# Designing a minibinder against profilin

This site on profilin, an actin-binding protein, poses a problem of mixed chemistry. Leucines, a valine and aromatic rings lie among lysines, arginines and polar amides, so a binder has to cover the greasy patches without leaving charged or hydrogen-bonding groups stranded.

The target sequence is: MDPGPDTIFHLGCTTSVQLQTCPSCVCREASLGVDNISPPKDKVKMNQLQNLLHDALISTEHVEHCCILRRKDVSLRASSVGFTLYQDQIQMFVDAFKNPPQTREDGLYFEDRHYKCVRADKNAVYAKCGKRGLVIVRTGSLLIVGTYNDNMYPSVCVEAVEKLADYFKEKGK

The starting binder, 73 residues long, is: SFMMDMYPRMNKEDRKEMWELFEEKRSKFSSKLRKIIDKYANYGSKSERLRKLAEEVKDDEEINKELFDFFID

Backbone model:
């Protein structure tokens, strides 16, 4: 059994993305490109949420990557093009809200970086690693996540993510 | 309204696929929404049907919440 990837985050995670065959999972590598199952109906829903993410967040040029996840089952509903997420990462986003004082003290570990928390409460978690950052805003049923890089203004990213979260809150989510 | 925010972001093929999904999942919707889907079942192309639905429900907060919940679920 793997004793836990969290104890070696700065060592092992740099080899992560060979795509989807991660070393900690059982791999069925040989059959990965085989199946062309019919388009699921959920794909069109995901496409439209992705369009919304791009129009609301990516288009500002101050959000590098973003996603929407549903809190109750920790499922990814949509992500911006090129933002590859694994289940343990989206679980960590949800878990960041469980004990805000602890999150403020520990920060977040994401993609081999330690992000210092600058805000954590019931509604939002903001964290920074140098000029890069994470913005996570909670709605009733969702989390809206945005990232920014060193060519982007953090305040614009925060504003865009909060505005989209407000939109969902207005719709009862 | 949610549908009026979403509809313009769809290309023609996505609008068609969305209409087909509404027809397939029709039984999950409220009686009011099912009646609107049925009202436009033979109108024009599927993309045009989605437009008519979006316009008809634009001010109906309950239906827009129902559709939003469907998209998120």
């Amino acid at each position: 059994m793997d004793p836990g990837p969290d104890t070696i985050f700065h060592l092992g995670c740099t080899t992560s993305v060979q795509l989807q065959t991660c070393p900690s999972c059982v791999c069925r590598e040989a059959s990965l490109g085989v199946d062309n199952i019919s388009p699921p109906k959920d794909k069109v829903k995901m496409n439209q949420l992705q369009n919304l993410l791009h129009d609301a967040l990516i288009s500002t040029e101050h959000v590098e990557h973003c996603c929407i996840l549903r809190r109750k089952d920790v499922s990814l509903r949509a992500s911006s093009v090129g933002f590859t997420l694994y289940q343990d990462q989206i679980q960590m986003f949800v878990d960041a809200f469980k004990n805000p004082p602890q999150t403020r003290e520990d920060g977040l570990y994401f993609e081999d970086r330690h992000y210092k928390c600058v805000r954590a409460d019931k509604n939002a978690v903001y964290a920074k690693c140098g000029k890069r950052g994470l913005v996570i805003v909670r709605t009733g049923s969702l989390l809206i996540v945005g990232t920014y890089n060193d060519n982007m203004y953090p305040s614009v990213c925060v504003e865009a993510v909060e505005k989209l979260a407000d939109y969902f809150k207005e719709k009862g989510k | 309204s949610f549908m009026m925010d979403m509809y313009p972001r769809m290309n023609k093929e996505d609008r068609k696929e969305m209409w087909e999904l509404f027809e397939e999942k029709r039984s999950k919707f409220s009686s009011k929404l099912r009646k609107i889907i049925d009202k436009y079942a033979n109108y024009g192309s599927k993309s045009e049907r989605l437009r008519k639905l979006a316009e008809e429900v634009k001010d109906d907060e309950e239906i827009n919440k129902e559709l939003f919940d469907f998209f998120i679920d």

Every structure and binding outcome here is computed, and none is measured.

The binder's first two helices lie against profilin's helical stretch from Lys41 to Asp55. Its fifth helix and C-terminal residue reach profilin's Lys45 and Gln48, the strand residues Arg70, Arg77 and Leu142, and the region from Phe168 to Lys173. Each trial changes the working design, the best binder so far, and is compared with it.

## Trial 1

Met10 goes to Ala, Glu17 to Ser and Glu24 to Leu, and predicted affinity is essentially unchanged. In the binder's first loop, Ala10 only grazes profilin's Gln48, where methionine packed. On helix 2, Ser17 still meets the target's Val44, but Leu24 gives up the salt bridge to its Lys41. Binder Met18 and Leu21 gain packing, perhaps compensating. The starting design stays.

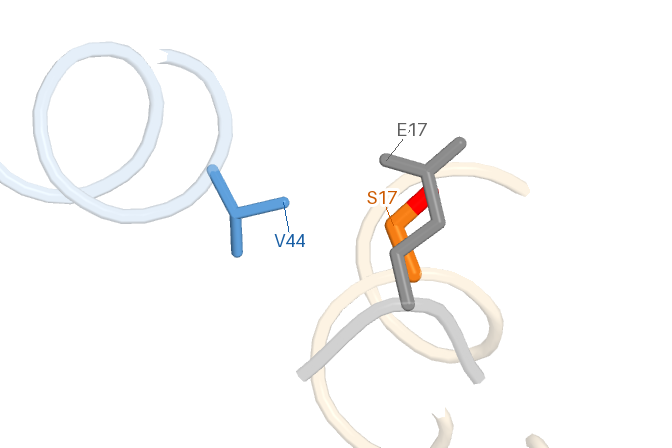
Glu17 to Ser beside Val44, with the old side chain gray, the new one orange and target residues blue. Here and below, any dashes link polar atoms that lie close in one sampled model; a bond that most other predictions lack is treated as absent in the text.

## Trial 2

With Met6 changed to Leu, on helix 1, modelled binding is about the same. Both side chains pack against profilin's Gln48, suggesting that either medium-sized hydrophobe will serve. The salt bridge from binder Glu24 disappears again without evident cost. The change is not kept.

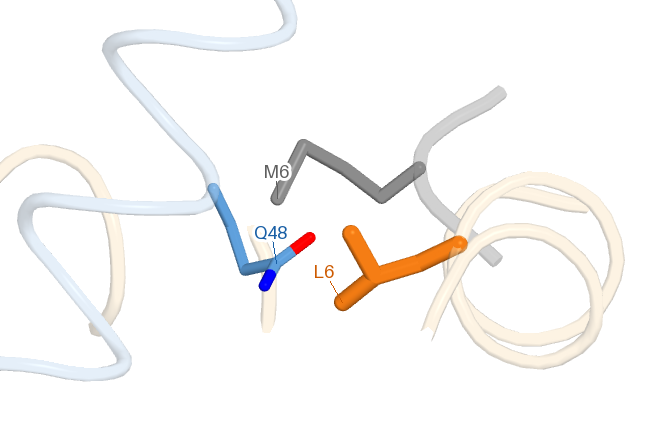
Met6 to Leu, next to profilin's Gln48.

## Trial 3

The variant with Met10 to Ser, Phe71 to Glu and Ile72 to Val is expected to bind more weakly than the working design. It has no reliable placement, so we can read only the old contacts. Met10 and Phe71 packed against profilin's Gln48, and Ile72 against its Leu49, Leu142 and Lys173. All three changes remove nonpolar surface, a plausible shared cause, and they are dropped.

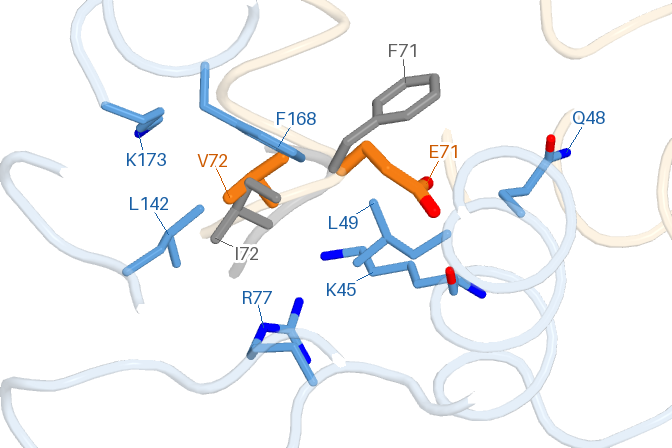
Ile72 to Val and Phe71 to Glu, with target residues including Gln48, Leu49 and Leu142.

## Trial 4

Predicted affinity falls after Leu21 to Ile, Phe68 to Leu, Phe71 to Tyr and Ile72 to Glu. The binding geometry becomes uncertain. Leu21 lay against profilin's Lys41 and Lys45, Phe68 against its Phe168, and Phe71 against its Gln48. A carboxylate at binder position 72, facing two target leucines, looks costly, but four simultaneous changes prevent assigning blame. None is kept.

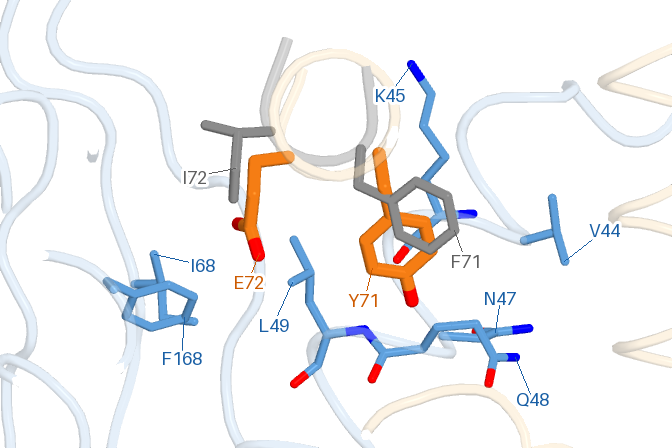
Ile72 to Glu and Phe71 to Tyr, overlaid on the earlier pose near target Gln48, Leu49 and Phe168.

## Trial 5

Phe71 to Met, on helix 5, improves modelled binding. The ring packed only against profilin's Gln48, whereas methionine reaches both Gln48 and Lys45. A flexible, unbranched chain probably fits along the aliphatic stems of these polar residues better than a rigid ring does. Binder Leu21 also picks up the target's Val44, while the Glu24 salt bridge lapses. This becomes the working design.

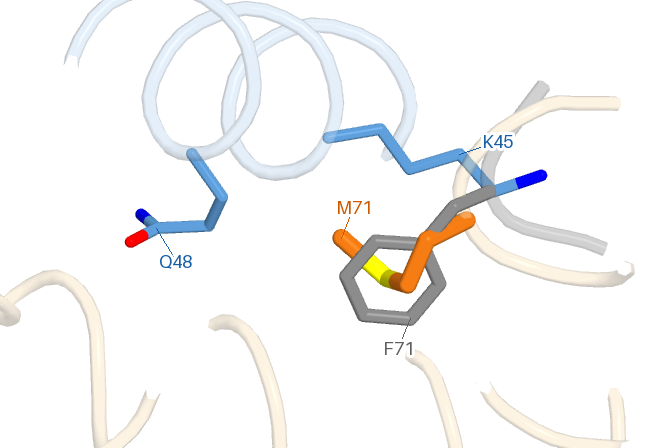
Phe71 to Met beside profilin's Lys45 and Gln48.

## Trial 6

Changing Glu17 to Ala, Leu21 to Phe and Ile72 to Leu is predicted to weaken binding greatly. No convincing complex emerges. Glu17 and Leu21 both covered profilin's Val44, and Ile72 sat against its Leu142, Phe168 and Lys173. All the replacements are nonpolar, so shape may matter as much as greasiness at these positions. The variant is set aside.

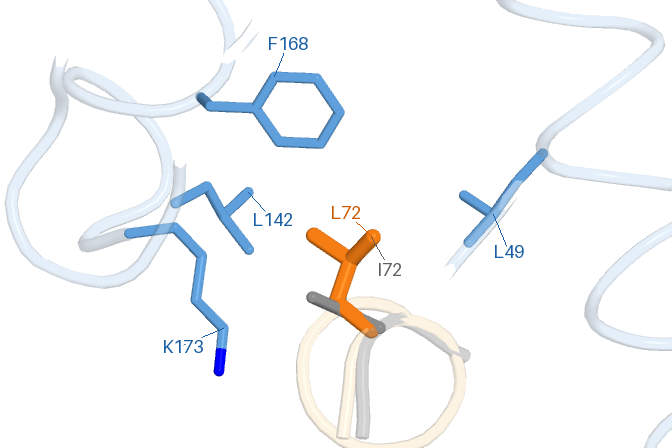
Ile72 to Leu, superimposed on the earlier pose among target Leu49, Leu142, Phe168 and Lys173.

## Trial 7

Predicted affinity after Asp14 to Val is sharply reduced. On helix 2, the aspartate hydrogen-bonded to profilin's Asn47 and Gln48 and packed against its Val44; with valine, the binder has no dependable pose. This single change suggests that the amide-rich surface wants a polar neighbour, though valine's β-branching may also disturb the helix. Asp14 stays.

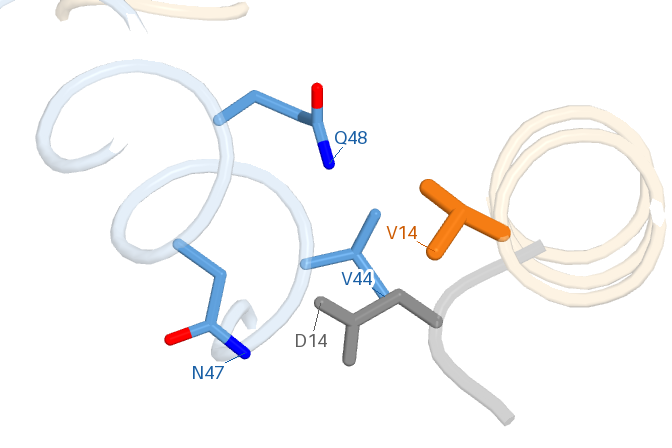
Asp14 to Val, with profilin's Val44, Asn47 and Gln48.

## Trial 8

Phe2 goes to Trp, Phe68 to Leu, Phe70 to Tyr and Asp73 to Asn, and modelled binding is badly impaired. Trp2 gains packing against profilin's Leu52 and Tyr167, and Tyr70 preserves the contacts with its Lys45. However, Leu68 loses the target's Tyr167 and Phe168 rings, while Asn73 trades a salt bridge to its Arg70 for hydrogen bonding and lets go of its Arg77. These losses may outweigh the gain, and nothing is carried forward.

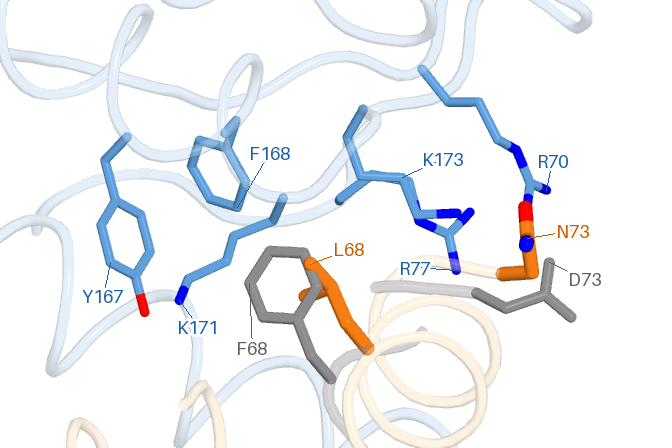
Phe68 to Leu and Asp73 to Asn, with target residues including Arg70, Arg77, Tyr167 and Phe168.

## Trial 9

The variant with Asp14 to Gln, Lys25 to Glu and Lys65 to Glu is expected to bind more strongly. The local contacts hardly explain why. Gln14 only brushes profilin's Asn47, Gln48 and Asn51, so the aspartate's hydrogen bonds seem dispensable, and neither glutamate has a steady partner. On helix 1, Asp5 gains the target's Tyr167 and Arg9 packs against its Asn51. Removing two positive charges may also suit this lysine-rich site. All three changes enter the working design.

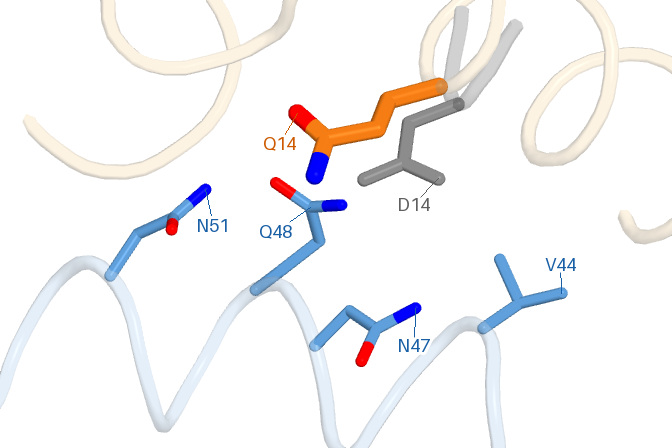
Asp14 to Gln near profilin's Val44, Asn47, Gln48 and Asn51.

## Trial 10

Gln14 to Ile, Glu17 to Ala and Met71 to Leu together bring a steep drop in predicted affinity. The binder cannot be placed with confidence. Isoleucine at position 14 echoes the earlier valine, being both nonpolar and β-branched. Alanine offers profilin's Val44 less to pack against, and leucine may not follow methionine's path along its Lys45 and Gln48. Any could contribute, and all are discarded.

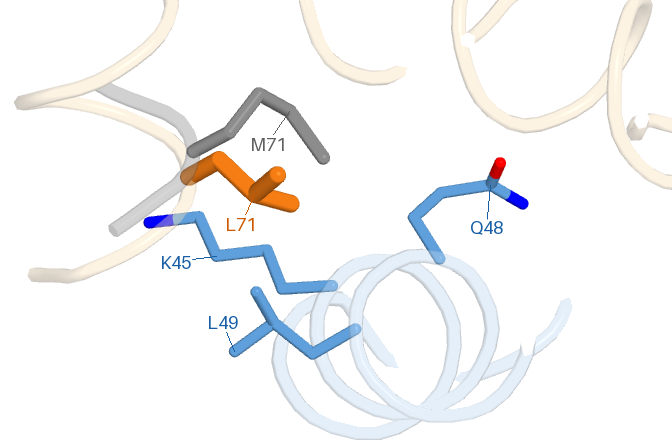
Met71 to Leu, with target Lys45, Gln48 and Leu49.

## Trial 11

With Asp5 to Phe, Arg9 to Trp and Asp73 to Tyr, modelled binding is severely impaired. No well-defined pose remains. Asp5 hydrogen-bonded to profilin's Tyr167, Arg9 packed against its Leu52 and paired with its Asp55, and Asp73 made backbone hydrogen bonds with its two arginines. Bulky rings cannot supply a salt bridge and may crowd these polar partners. The working design stands.

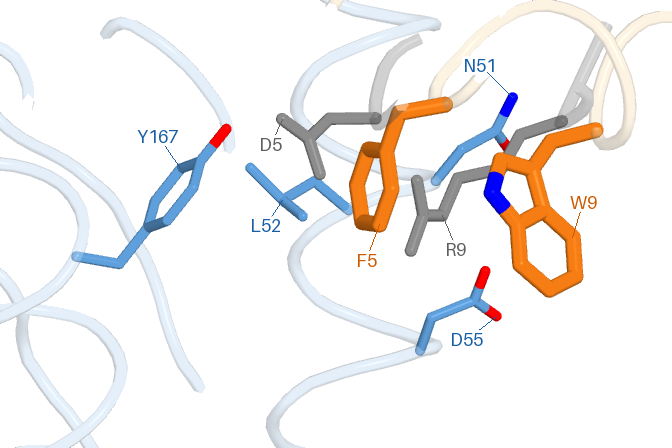
Arg9 to Trp and Asp5 to Phe, laid over the earlier pose beside target Asn51, Leu52, Asp55 and Tyr167.

## Trial 12

Changing Pro8 to Lys, Glu17 to Gln, Lys46 to Leu and Glu65 back to Lys is predicted to strengthen binding greatly. Gln17 packs against profilin's Val44 as glutamate did, Lys65 just grazes its Lys171, and binder positions 8 and 46 make no lasting target contact. Met71 and Ile72 gain backbone hydrogen bonds to the target's Arg77, while Asp73 loses its own and Asp5 leaves the target's Tyr167.

These shifts do not obviously explain so large a gain. Removing a proline from helix 1 and placing leucine in helix 4 may stabilise the fold, though no change is tested alone. All four are carried forward.

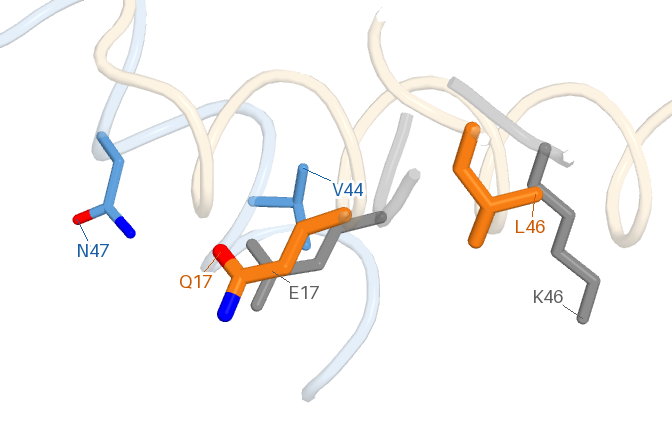
Glu17 to Gln and Lys46 to Leu in the binder, with profilin's Val44 and Asn47.

## Trial 13

Predicted affinity after Met6 to Tyr, Met71 to Asp and Asp73 to Tyr is much lower. The complex becomes ill-defined. Both methionines packed against profilin's Gln48, and a short, charged aspartate is a poor mimic of Met71. Tyrosine at position 73 also forfeits a salt bridge to the target's Lys173. The causes cannot be separated, and the variant is dropped.

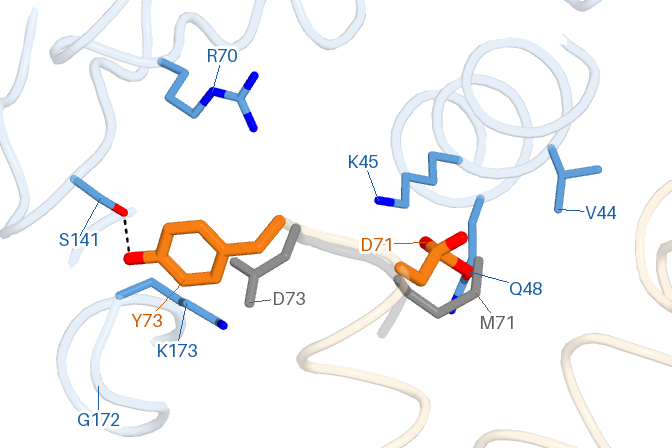
Asp73 to Tyr and Met71 to Asp, with target residues including Lys45, Gln48, Arg70 and Lys173.

## Trial 14

Arg9 goes to His, Gln17 to Arg and Phe70 to Trp, and computed binding is much weaker. His9 hydrogen-bonds to profilin's Asp55 but loses the salt bridge and the contacts with its Asn51 and Leu52. Arg17 hardly reaches the target's Val44, whereas Trp70 retains the contacts with its Lys45. New salt bridges from binder Glu25 and Asp73 bring no rescue. The losses at positions 9 and 17 are the likelier causes, and none of the changes is kept.

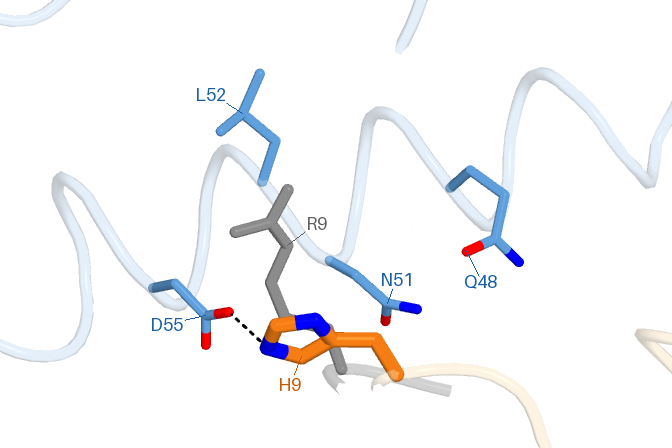
Arg9 to His, with profilin's Gln48, Asn51, Leu52 and Asp55.

## Trial 15

The Lys28 to Arg variant is expected to bind on par with the working design. On helix 2, the lysine sits near profilin's like-charged Lys41, and arginine approaches both that residue and the target's Lys45. The positive charge remains, so any repulsion presumably does too. Lys28 stays.

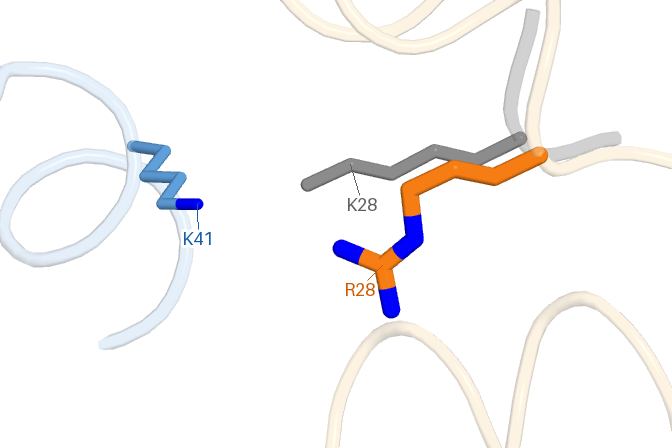
Lys28 to Arg near profilin's Lys41.

## What this target wants from a binder

The best design comes from trial 12, with a confidently modelled interface and far stronger predicted binding than the start. It carries Pro8 to Lys, Asp14 to Gln, Glu17 to Gln, Lys25 to Glu, Lys46 to Leu and Phe71 to Met.

Its sequence is: SFMMDMYKRMNKEQRKQMWELFEEERSKFSSKLRKIIDKYANYGSLSERLRKLAEEVKDDEEINKELFDFMID

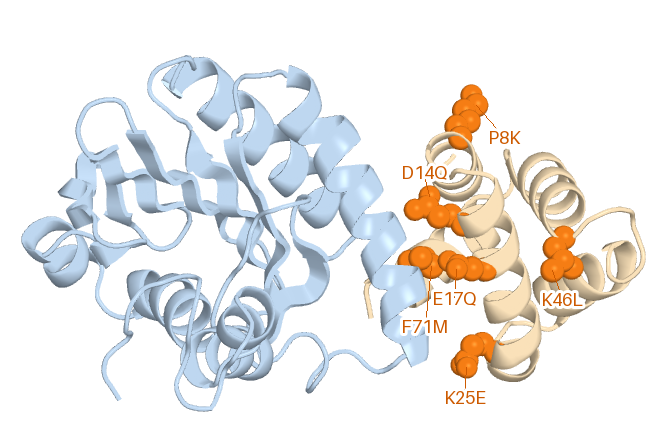
The final complex, with profilin pale blue, the binder pale orange and side chains that differ from the start as orange spheres.

The predictions favor a largely nonpolar end to the binder's fifth helix. Phe68 meets profilin's Tyr167 and Phe168, Phe70 its Lys45, and Ile72 its Phe168 and Lys173. Flexible Met71, the one improvement isolated by a single change, lies along the target's Lys45 and Gln48. Backbone hydrogen bonds to profilin's Arg77 secure this segment, and acidic binder residues 69 and 73 pair with the target's Lys173.

On the first two helices, the predictions favor Arg9 spanning profilin's Asn51, Leu52 and Asp55, and a polar residue at position 14, where glutamine ends up hydrogen-bonding to the target's Asn51. Binder Gln17, Met18 and Leu21 cover profilin's Val44, and Glu25 pairs with its Lys41. Position 6 accepts methionine or leucine, and the Glu24 salt bridge appears expendable.

The clearest thing to avoid is valine, and probably similar hydrophobes, at binder position 14. The predictions also disfavor acids at 71 or 72, other substitutions at 72, leucine at 68, and replacing Arg9 or Asp73, though these warnings all rest on changes made in combination.